# A Small Helical Binder on a Basic Surface, Change by Change

The surface this binder covers is rich in positive charge. Arginines and a lysine surround a proline and a few leucines, and beside them runs a strand whose backbone is free to pair. The target is a bacterial DUF5615 domain-containing protein, and the binder is a minibinder of 92 residues.

Nothing here has been measured in a lab: the structures are computed, and each effect is called from a structure prediction model's own score for the interface.

Target sequence: MRIKLDENLPVELVEDLQALGHEVDSVVSEGLAGQPDSIVADAARRRHRVLFTLDKGLGDIRRFPPRRHSGVVLFRLSSSRGRGAVRKAVLGSLPRIDGGRVAGRLLVVTEGSIRARR

Starting binder sequence: SSSFYNQLKAALQLILRAAADDDEDDEEFIEEQISTYRRLAESGEEEEGGGDDDDDDDEEYGFSRREKRDIRAYIKMLEEYRDQIRKKRRQQ

This is the structural model for those sequences.
């Protein structure tokens, strides 16, 4: 997969996902931290990257219609957790994410499920 | 394909390294992984009705028969690791 990490995801995930064979950049490394959701979403779309995020705003299908992006994976974790717990949750969910089936979809990922919106 | 099992295994190795960095108890996380993947292997009993995928706005992400086989193998690996954790705790 070609992945863009949103700013609230642990930076350690860049190297983790690269070790799994993915091409990865981040909102932080591109100087986009603190930018509006629309700027972040467009940056991912223009680079044909799947956007990984914790931000519910990027799950608003009226603002970000799934058919207009290369995929968004929204992690909805059940509670406030430390950086290590978020890192493990993303890594534990990653094998369930189908890179070829993410384009043009919003995936909502919890510890126990993945739901897809088009 | 065997690549899905390799992805599961590689992700576990990274998770174990991350857990060591945080000095966390891996047993609870491993139990959650076992429970989650058992449910996913069983929930994939959805019918293959054959072609109404354009009306699914909020569907659960399904797995193929081959992927479910790999999930079951992964569950066994997680169970072996859990048993190792429990054995080490009894020796302490």
């Amino acid at each position: 997969m070609r992945i863009k990490l949103d700013e609230n995801l642990p930076v350690e995930l860049v190297e983790d996902l690269q070790a799994l064979g993915h091409e990865v950049d981040s909102v932080v490394s591109e100087g986009l931290a603190g930018q509006p959701d629309s700027i972040v979403a467009d940056a991912a779309r223009r680079r044909h990257r799947v956007l990984f995020t914790l931000d519910k705003g990027l799950g608003d299908i009226r603002r970000f219609p799934p058919r207009r992006h290369s995929g968004v994976v929204l992690f909805r974790l059940s509670s406030s957790r430390g950086r290590g717990a978020v890192r493990k949750a993303v890594l534990g969910s990653l094998p369930r994410i189908d890179g070829g089936r993410v384009a043009g979809r919003l995936l909502v990922v919890t510890e126990g499920s993945i739901r897809a919106r088009r | 394909s065997s690549s899905f099992y390799n992805q599961l295994k590689a992700a576990l190795q990274l998770i174990l390294r991350a857990a060591a960095d945080d000095d966390e108890d891996d047993e609870e996380f491993i139990e959650e992984q076992i429970s989650t993947y058992r449910r996913l292997a069983e929930s994939g009993e959805e019918e293959e009705g054959g072609g109404d995928d354009d009306d699914d706005d909020d569907e659960e992400y399904g797995f193929s028969r081959r992927e479910k086989r790999d999930i079951r193998a992964y569950i066994k690996m997680l169970e072996e690791y859990r048993d190792q954790i429990r054995k080490k705790r009894r020796q302490q």

In the starting model, the binder's first helix lays Phe4, Leu8 and Ala11 against target Pro95. Further along, Leu14 and Ile15 reach target Leu20, Lys88 and Leu91. The second helix brings Tyr37 and Leu40 to target Arg96. Then an acidic stretch, Asp57 to Tyr61, runs beside target residues 114 to 117, with backbone pairing at Glu59 and Tyr61. Each candidate below alters the best design so far, which I call the parent.

## F63W

Binder Phe63 sits in a loop and packs against target Arg96. This change swaps one aromatic ring for a larger one.

The change is predicted to be neutral, so the parent stays. Trp63 still packs against Arg96, while binder Glu24 loses its salt bridge with target Lys88. Arg96 probably accepts either flat aromatic surface.

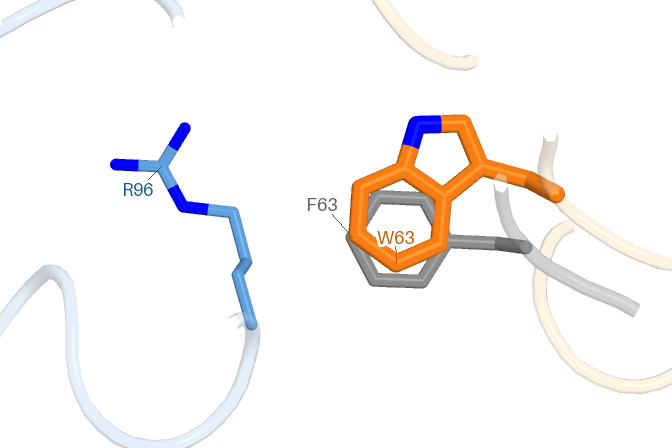
Close-up of F63W beside target Arg96, with the old side chain in gray, the new one in orange and the target in blue. Dashes in these pictures mark polar contacts in a single prediction; the text counts only contacts that most of the models share.

## I15W + D22N + Y37V + E60Y

Four changes arrive together. Ile15 packs against target Lys88 and Leu91, and Asp22 lightly touches Gly84. Tyr37 hydrogen-bonds to the backbone of Gly92 and packs against Arg96, while Glu60 forms a salt bridge with Arg115.

The candidate is predicted to bind worse, and the parent stays. The model doesn't settle on a placement it trusts, so there are no new contacts to read. Losing two acids facing a basic surface may contribute, but the four changes can't be separated.

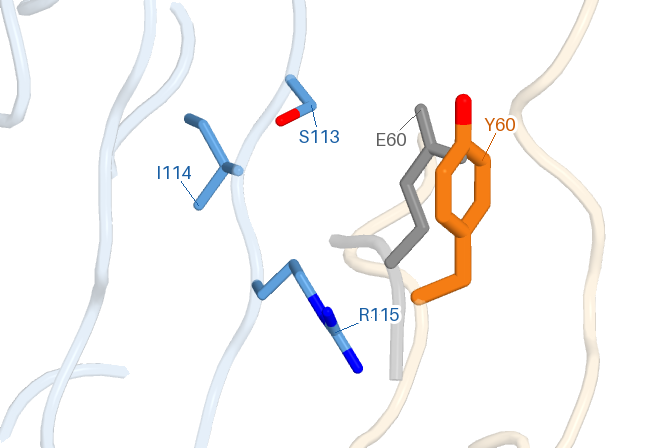
Close-up of E60Y near target Ser113, Ile114 and Arg115.

## L14N + D57Y

Leu14, in the middle of the first helix, packs against target Asp16, Leu20 and Leu91. Asp57, in the loop before the binder's strand, makes a backbone hydrogen bond to Arg117. One change puts a polar side chain among leucines; the other replaces an acid with an aromatic.

Together they are predicted to diminish binding, and the parent is kept. Again the modelled placement is too uncertain to interpret. A polar Asn is likely a poor match for Leu20 and Leu91, though the pair doesn't show how much either change matters.

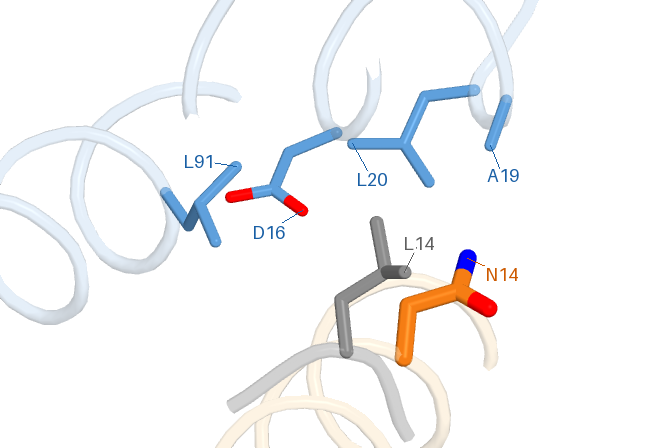
Close-up of L14N near target Asp16, Ala19, Leu20 and Leu91.

## A18I

Ala18 lies one turn beyond Leu14 on the first helix, where its small side chain packs against target Arg87. Isoleucine offers a good deal more hydrophobic surface.

This single change is predicted to boost binding, and it is carried forward into a new parent. Ile18 now packs against both Arg87 and Lys88, and binder Gly62 gains a backbone hydrogen bond to Arg101. The likely reason is size: the larger side chain can cover the carbon-rich stretches of two long basic residues.

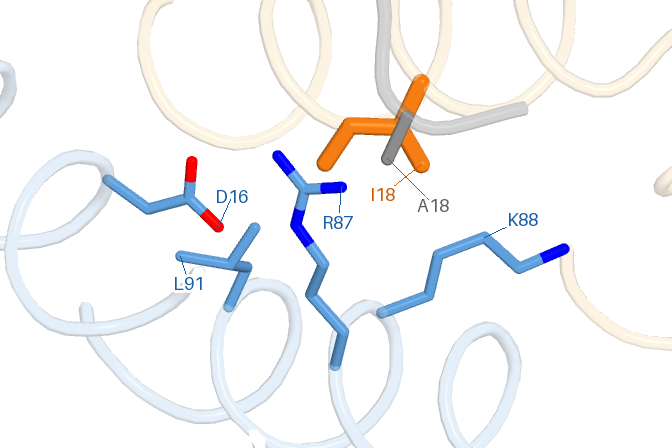
Close-up of A18I near target Asp16, Arg87, Lys88 and Leu91.

## F4W

Near the start of the first helix, Phe4 packs against target Pro95. Tryptophan keeps the aromatic character and adds bulk, along with a group that can hydrogen-bond.

On its own, this change is predicted to be deleterious, so the parent stands. Trp4 does keep Pro95 and even hydrogen-bonds to its backbone, but binder Ala11 loses its own packing on that proline. The bulkier ring may disturb the neighboring fit, a cost the extra hydrogen bond doesn't appear to repay.

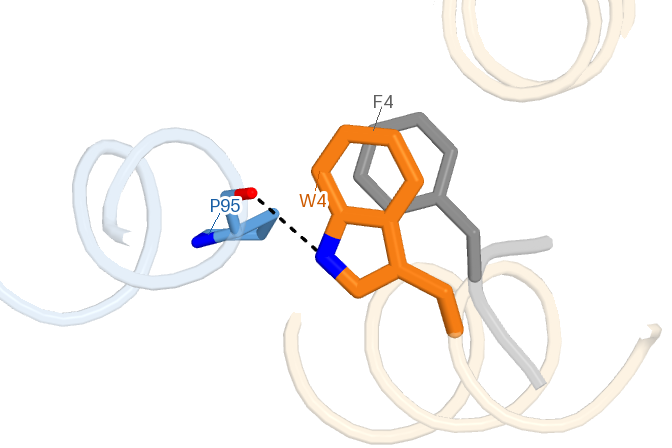
Close-up of F4W beside target Pro95.

## F4W + L40Q

The same change at position 4 returns with a second one. Leu40, on the second helix, packs against target Arg96, and glutamine makes that position polar.

The modelled interaction gets weaker, and the parent is unchanged. Trp4 behaves as before, and Ala11 again loses Pro95. Gln40 only grazes Arg96, Gly112 and Ser113. Since F4W alone already lowers the prediction, this candidate can't say what L40Q does by itself.

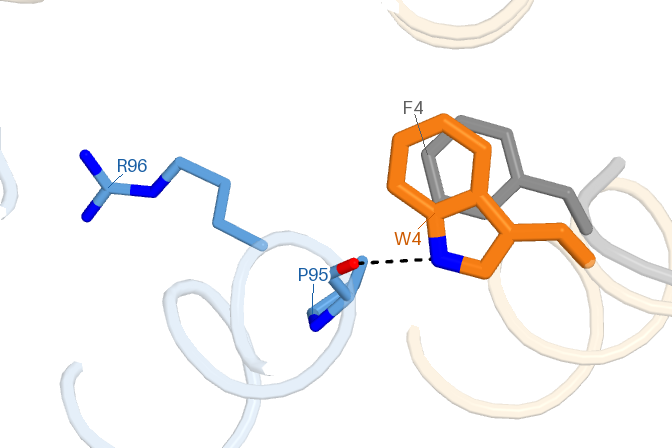
Close-up of F4W beside target Pro95 and Arg96.

## D57E

Asp57 now makes only light contact with target Ala116 and Arg117. Glutamate keeps the negative charge on a slightly longer side chain.

The prediction hardly moves, and the parent is retained. Glu57 lightly touches Ile61, Ala116, Arg117 and Arg118. Elsewhere, binder Tyr61 gains a hydrogen bond to the backbone of Arg96 but loses its packing on Leu107, and binder Asp26 loses a salt bridge with Lys88. Keeping the charge probably explains why so little changes.

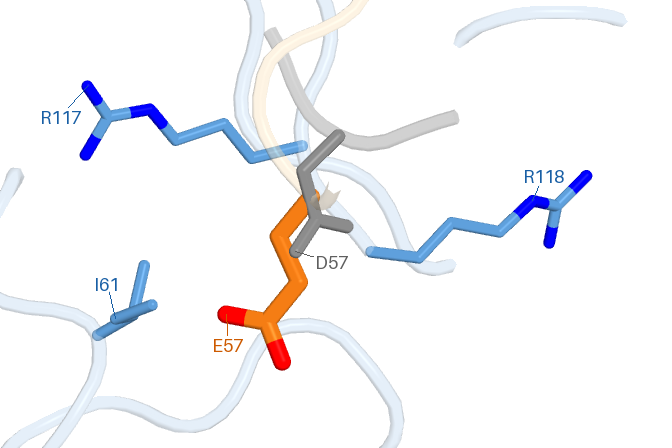
Close-up of D57E near target Ile61, Arg117 and Arg118.

## F4G + L14F + I15L + I18M

All four changes fall on the first helix. Phe4 packs against target Pro95, Leu14 against Asp16, Leu20 and Leu91, Ile15 against Lys88 and Leu91, and Ile18 against Arg87 and Lys88. Phe4 loses its side chain entirely, while the other three stay hydrophobic but change shape.

The candidate is predicted to bind far worse, and the parent stays. No trustworthy placement emerges from the model. Removing the ring at position 4 plausibly strips away contact with Pro95, but the blame can't be divided among the four.

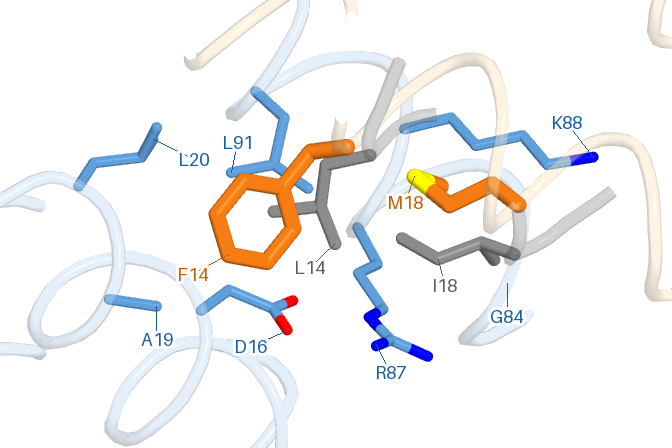
Close-up of L14F and I18M near target Asp16, Ala19, Leu20, Gly84, Arg87, Lys88 and Leu91.

## Q7L + I15V + E24Q + F29L

Gln7 lightly touches target Pro95, and Ile15 packs against Lys88 and Leu91. Glu24 forms a salt bridge with Lys88, and Phe29 packs against that same lysine.

Taken together, these changes are predicted to be neutral, so the parent remains. Val15 holds both of its partners and Leu7 still lightly touches Pro95. Gln24 hydrogen-bonds to Lys88, but Leu29 has no lasting contact. Binder Asp22 gains a salt bridge with Lys88 as Asp26 loses one, and Asp58 now packs against Arg115. Gains and losses around the lysine may roughly cancel.

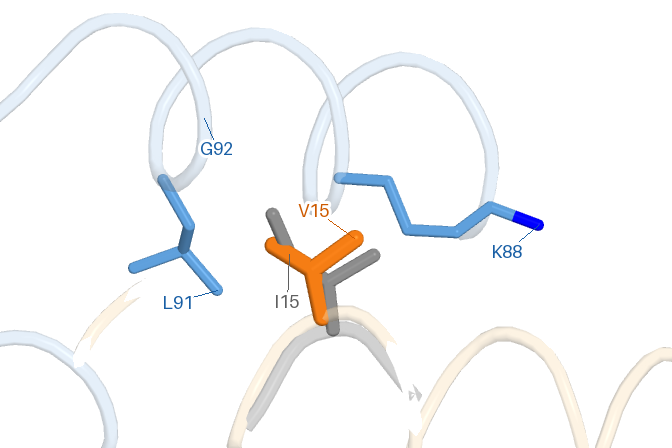
Close-up of I15V near target Lys88, Leu91 and Gly92.

## T36I + E60Y

On the second helix, Thr36 hydrogen-bonds to the backbone of target Gly112. On the strand, Glu60 lightly touches Ser113, Ile114 and Arg115. One change trades a polar side chain for a hydrophobic one; the other trades an acid for an aromatic.

The pair is predicted to be beneficial and becomes the new parent. Ile36 packs against Glu111, and Tyr60 touches Arg101 lightly. Binder Glu59 gains a salt bridge with Arg105, while Asp26 and Glu67 lose theirs with Lys88 and Arg101. Added hydrophobic surface at position 36 may help, but the two changes aren't separated.

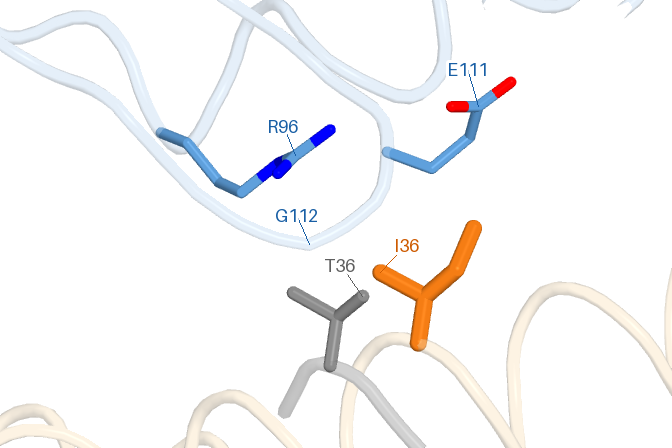
Close-up of T36I near target Arg96, Glu111 and Gly112.

## L40I + D56E

In this parent, Leu40 makes light contact with target Arg96 and Gly112, and Asp56 lightly touches Arg118. Both changes are conservative: one hydrophobic for another, one acid for another.

The modelled interaction is essentially unchanged, and the parent stays. Ile40 still touches Arg96 lightly, and Glu56 has no lasting contact. With hydrophobicity and charge both preserved, a small effect is unsurprising.

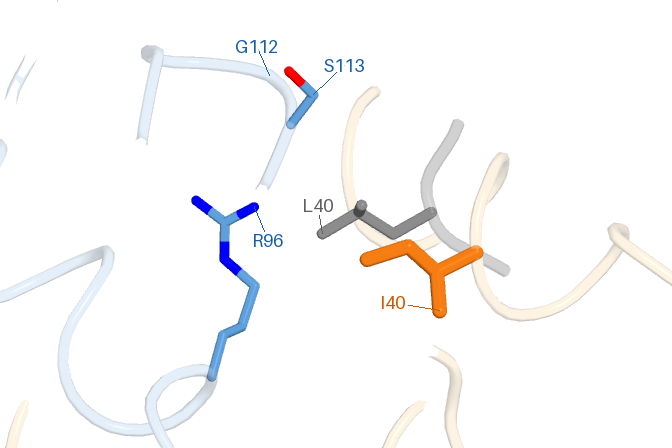
Close-up of L40I near target Arg96, Gly112 and Ser113.

## L40I + D56E + Y60E + F63Y

The previous two changes come back with two more. Tyr60 lightly touches target Arg101, and returning it to glutamate restores the original residue. Phe63 packs against Arg96, and tyrosine keeps the ring while adding a hydroxyl.

This candidate is predicted to bind better, and all four changes go into the new parent. Ile40 and Tyr63 both pack against Arg96, and Glu60 is again near Ser113, Ile114 and Arg115. Phe4 also reaches Arg96, Gln7 packs against Pro95, and Ile36 against Gly112. Two contacts go: Glu59 with Arg105, and Tyr61 with Leu107. Because L40I + D56E alone is neutral, the gain seems to need Y60E, F63Y or both; an acid near Arg115 is a reasonable partial explanation.

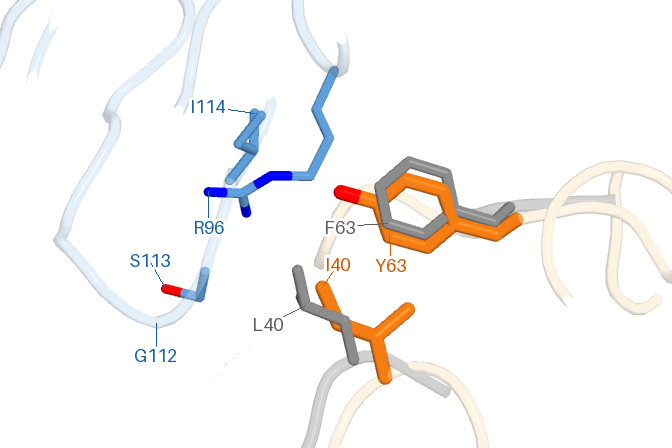
Close-up of F63Y and L40I near target Arg96, Gly112, Ser113 and Ile114.

## L14I

Leu14 packs against target Asp16, Leu20 and Leu91. Isoleucine is equally hydrophobic but branches differently.

The change is predicted to be neutral, leaving the parent in place. Ile14 keeps Asp16 and Leu20 but gives up Leu91, and binder Gln7 loses Pro95. Similar size and hydrophobicity probably keep the overall effect small.

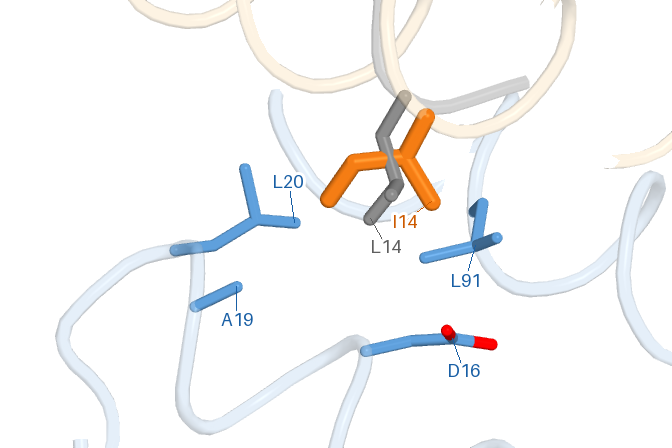
Close-up of L14I near target Asp16, Ala19, Leu20 and Leu91.

## A19L

Ala19 neighbors Ile18 on the first helix and has no lasting contact with the target. Leucine extends a larger hydrophobic side chain from that position.

The modelled interaction gets stronger, and A19L joins the parent. Leu19 packs against target Lys88, and binder Tyr61 regains its packing on Leu107. The longer side chain probably gives the helix a new hold on the lysine's carbon chain.

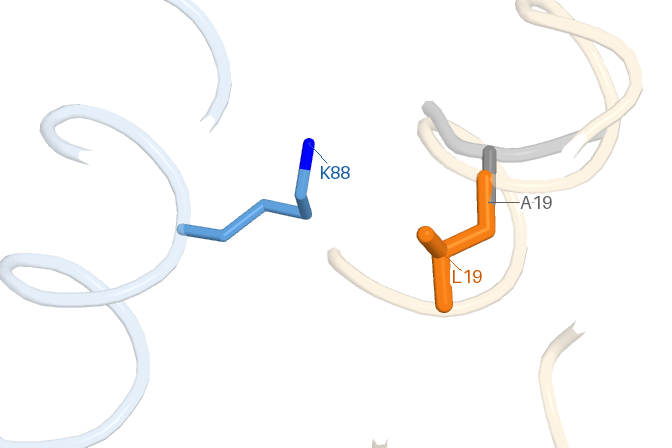
Close-up of A19L beside target Lys88.

## L8Y + E59G

Leu8 packs against target Pro95 from the first helix. Glu59, on the strand, pairs backbone to backbone with Ala116. The changes introduce a larger aromatic and remove a charged side chain.

Together they are predicted to diminish binding severely, and the parent stays. Tyr8 still packs against Pro95, and Gly59 keeps its backbone pairing. But Phe4 loses both Pro95 and Arg96, and Ile36 loses Gly112, despite a new salt bridge from Glu67 to Arg101. The larger Tyr8 may crowd Phe4, though this pair alone can't assign the loss.

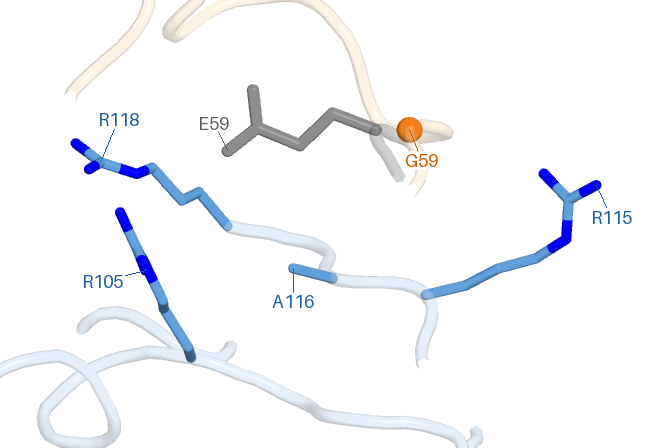
Close-up of E59G near target Arg105, Arg115, Ala116 and Arg118.

## L8Y

Now the change at position 8 stands alone, again replacing the leucine that packs against target Pro95.

It is predicted to bind far worse, and the parent is kept. Tyr8 stays on Pro95, and binder Tyr63 gains a hydrogen bond to the backbone of Arg96, as Glu67 does a salt bridge with Arg101. Yet Phe4 again loses Pro95 and Arg96, and Ile15 loses Lys88. So L8Y is enough for a large drop without E59G, likely because its bulk upsets its neighbors.

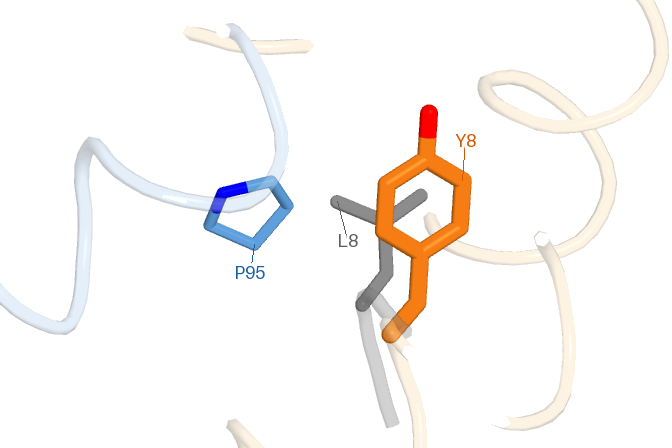
Close-up of L8Y beside target Pro95.

## The Final Design

The best design is the parent that took in A19L. Relative to the start, it carries A18I + A19L + T36I + L40I + D56E + F63Y, and it is predicted to bind far better.

Final binder sequence: SSSFYNQLKAALQLILRILADDDEDDEEFIEEQISIYRRIAESGEEEEGGGDDDDEDDEEYGYSRREKRDIRAYIKMLEEYRDQIRKKRRQQ

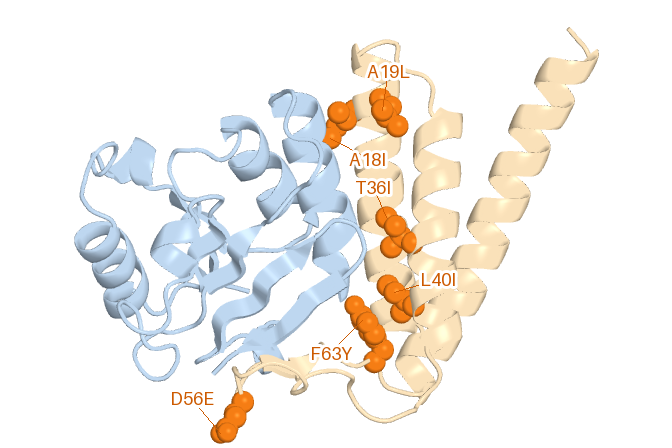
The whole final complex, with the target in pale blue, the binder in pale orange and the side chains that differ from the start as orange spheres.

## What This Target Wants from a Binder

The predictions favor a closely fitted hydrophobic face on the first helix. Around target Pro95, they prefer Phe4 to tryptophan and Leu8 to tyrosine: keeping contact with the proline is not enough if neighboring contacts suffer. Position 14 accepts leucine or isoleucine. At position 15, isoleucine works and valine appears tolerated; tryptophan and leucine there appear only in mixed candidates that fail, so their own effects stay open.

Beside target Arg87 and Lys88, larger hydrophobic side chains pay off. Ile18 and Leu19 each improve on alanine in single changes, the clearest gains here.

Near target Arg96, the predictions suit an aromatic at position 63, whether phenylalanine, tryptophan or tyrosine, though tyrosine is seen only in a group. Isoleucine at 36 and 40 also belongs to improved designs, without separate proof of benefit. Tyr37 reaches Gly92 and Arg96 in the final model, but its only replacement comes in a mixed candidate.

Along the target strand, acids suit the arginines: Asp55 and Asp58 form salt bridges in the final model, and position 57 accepts either acid. Glu59 and Tyr61 supply backbone pairing. What the predictions advise against is extra bulk at positions 4 and 8, and, more tentatively, a polar residue at 14 or the loss of the ring at 4.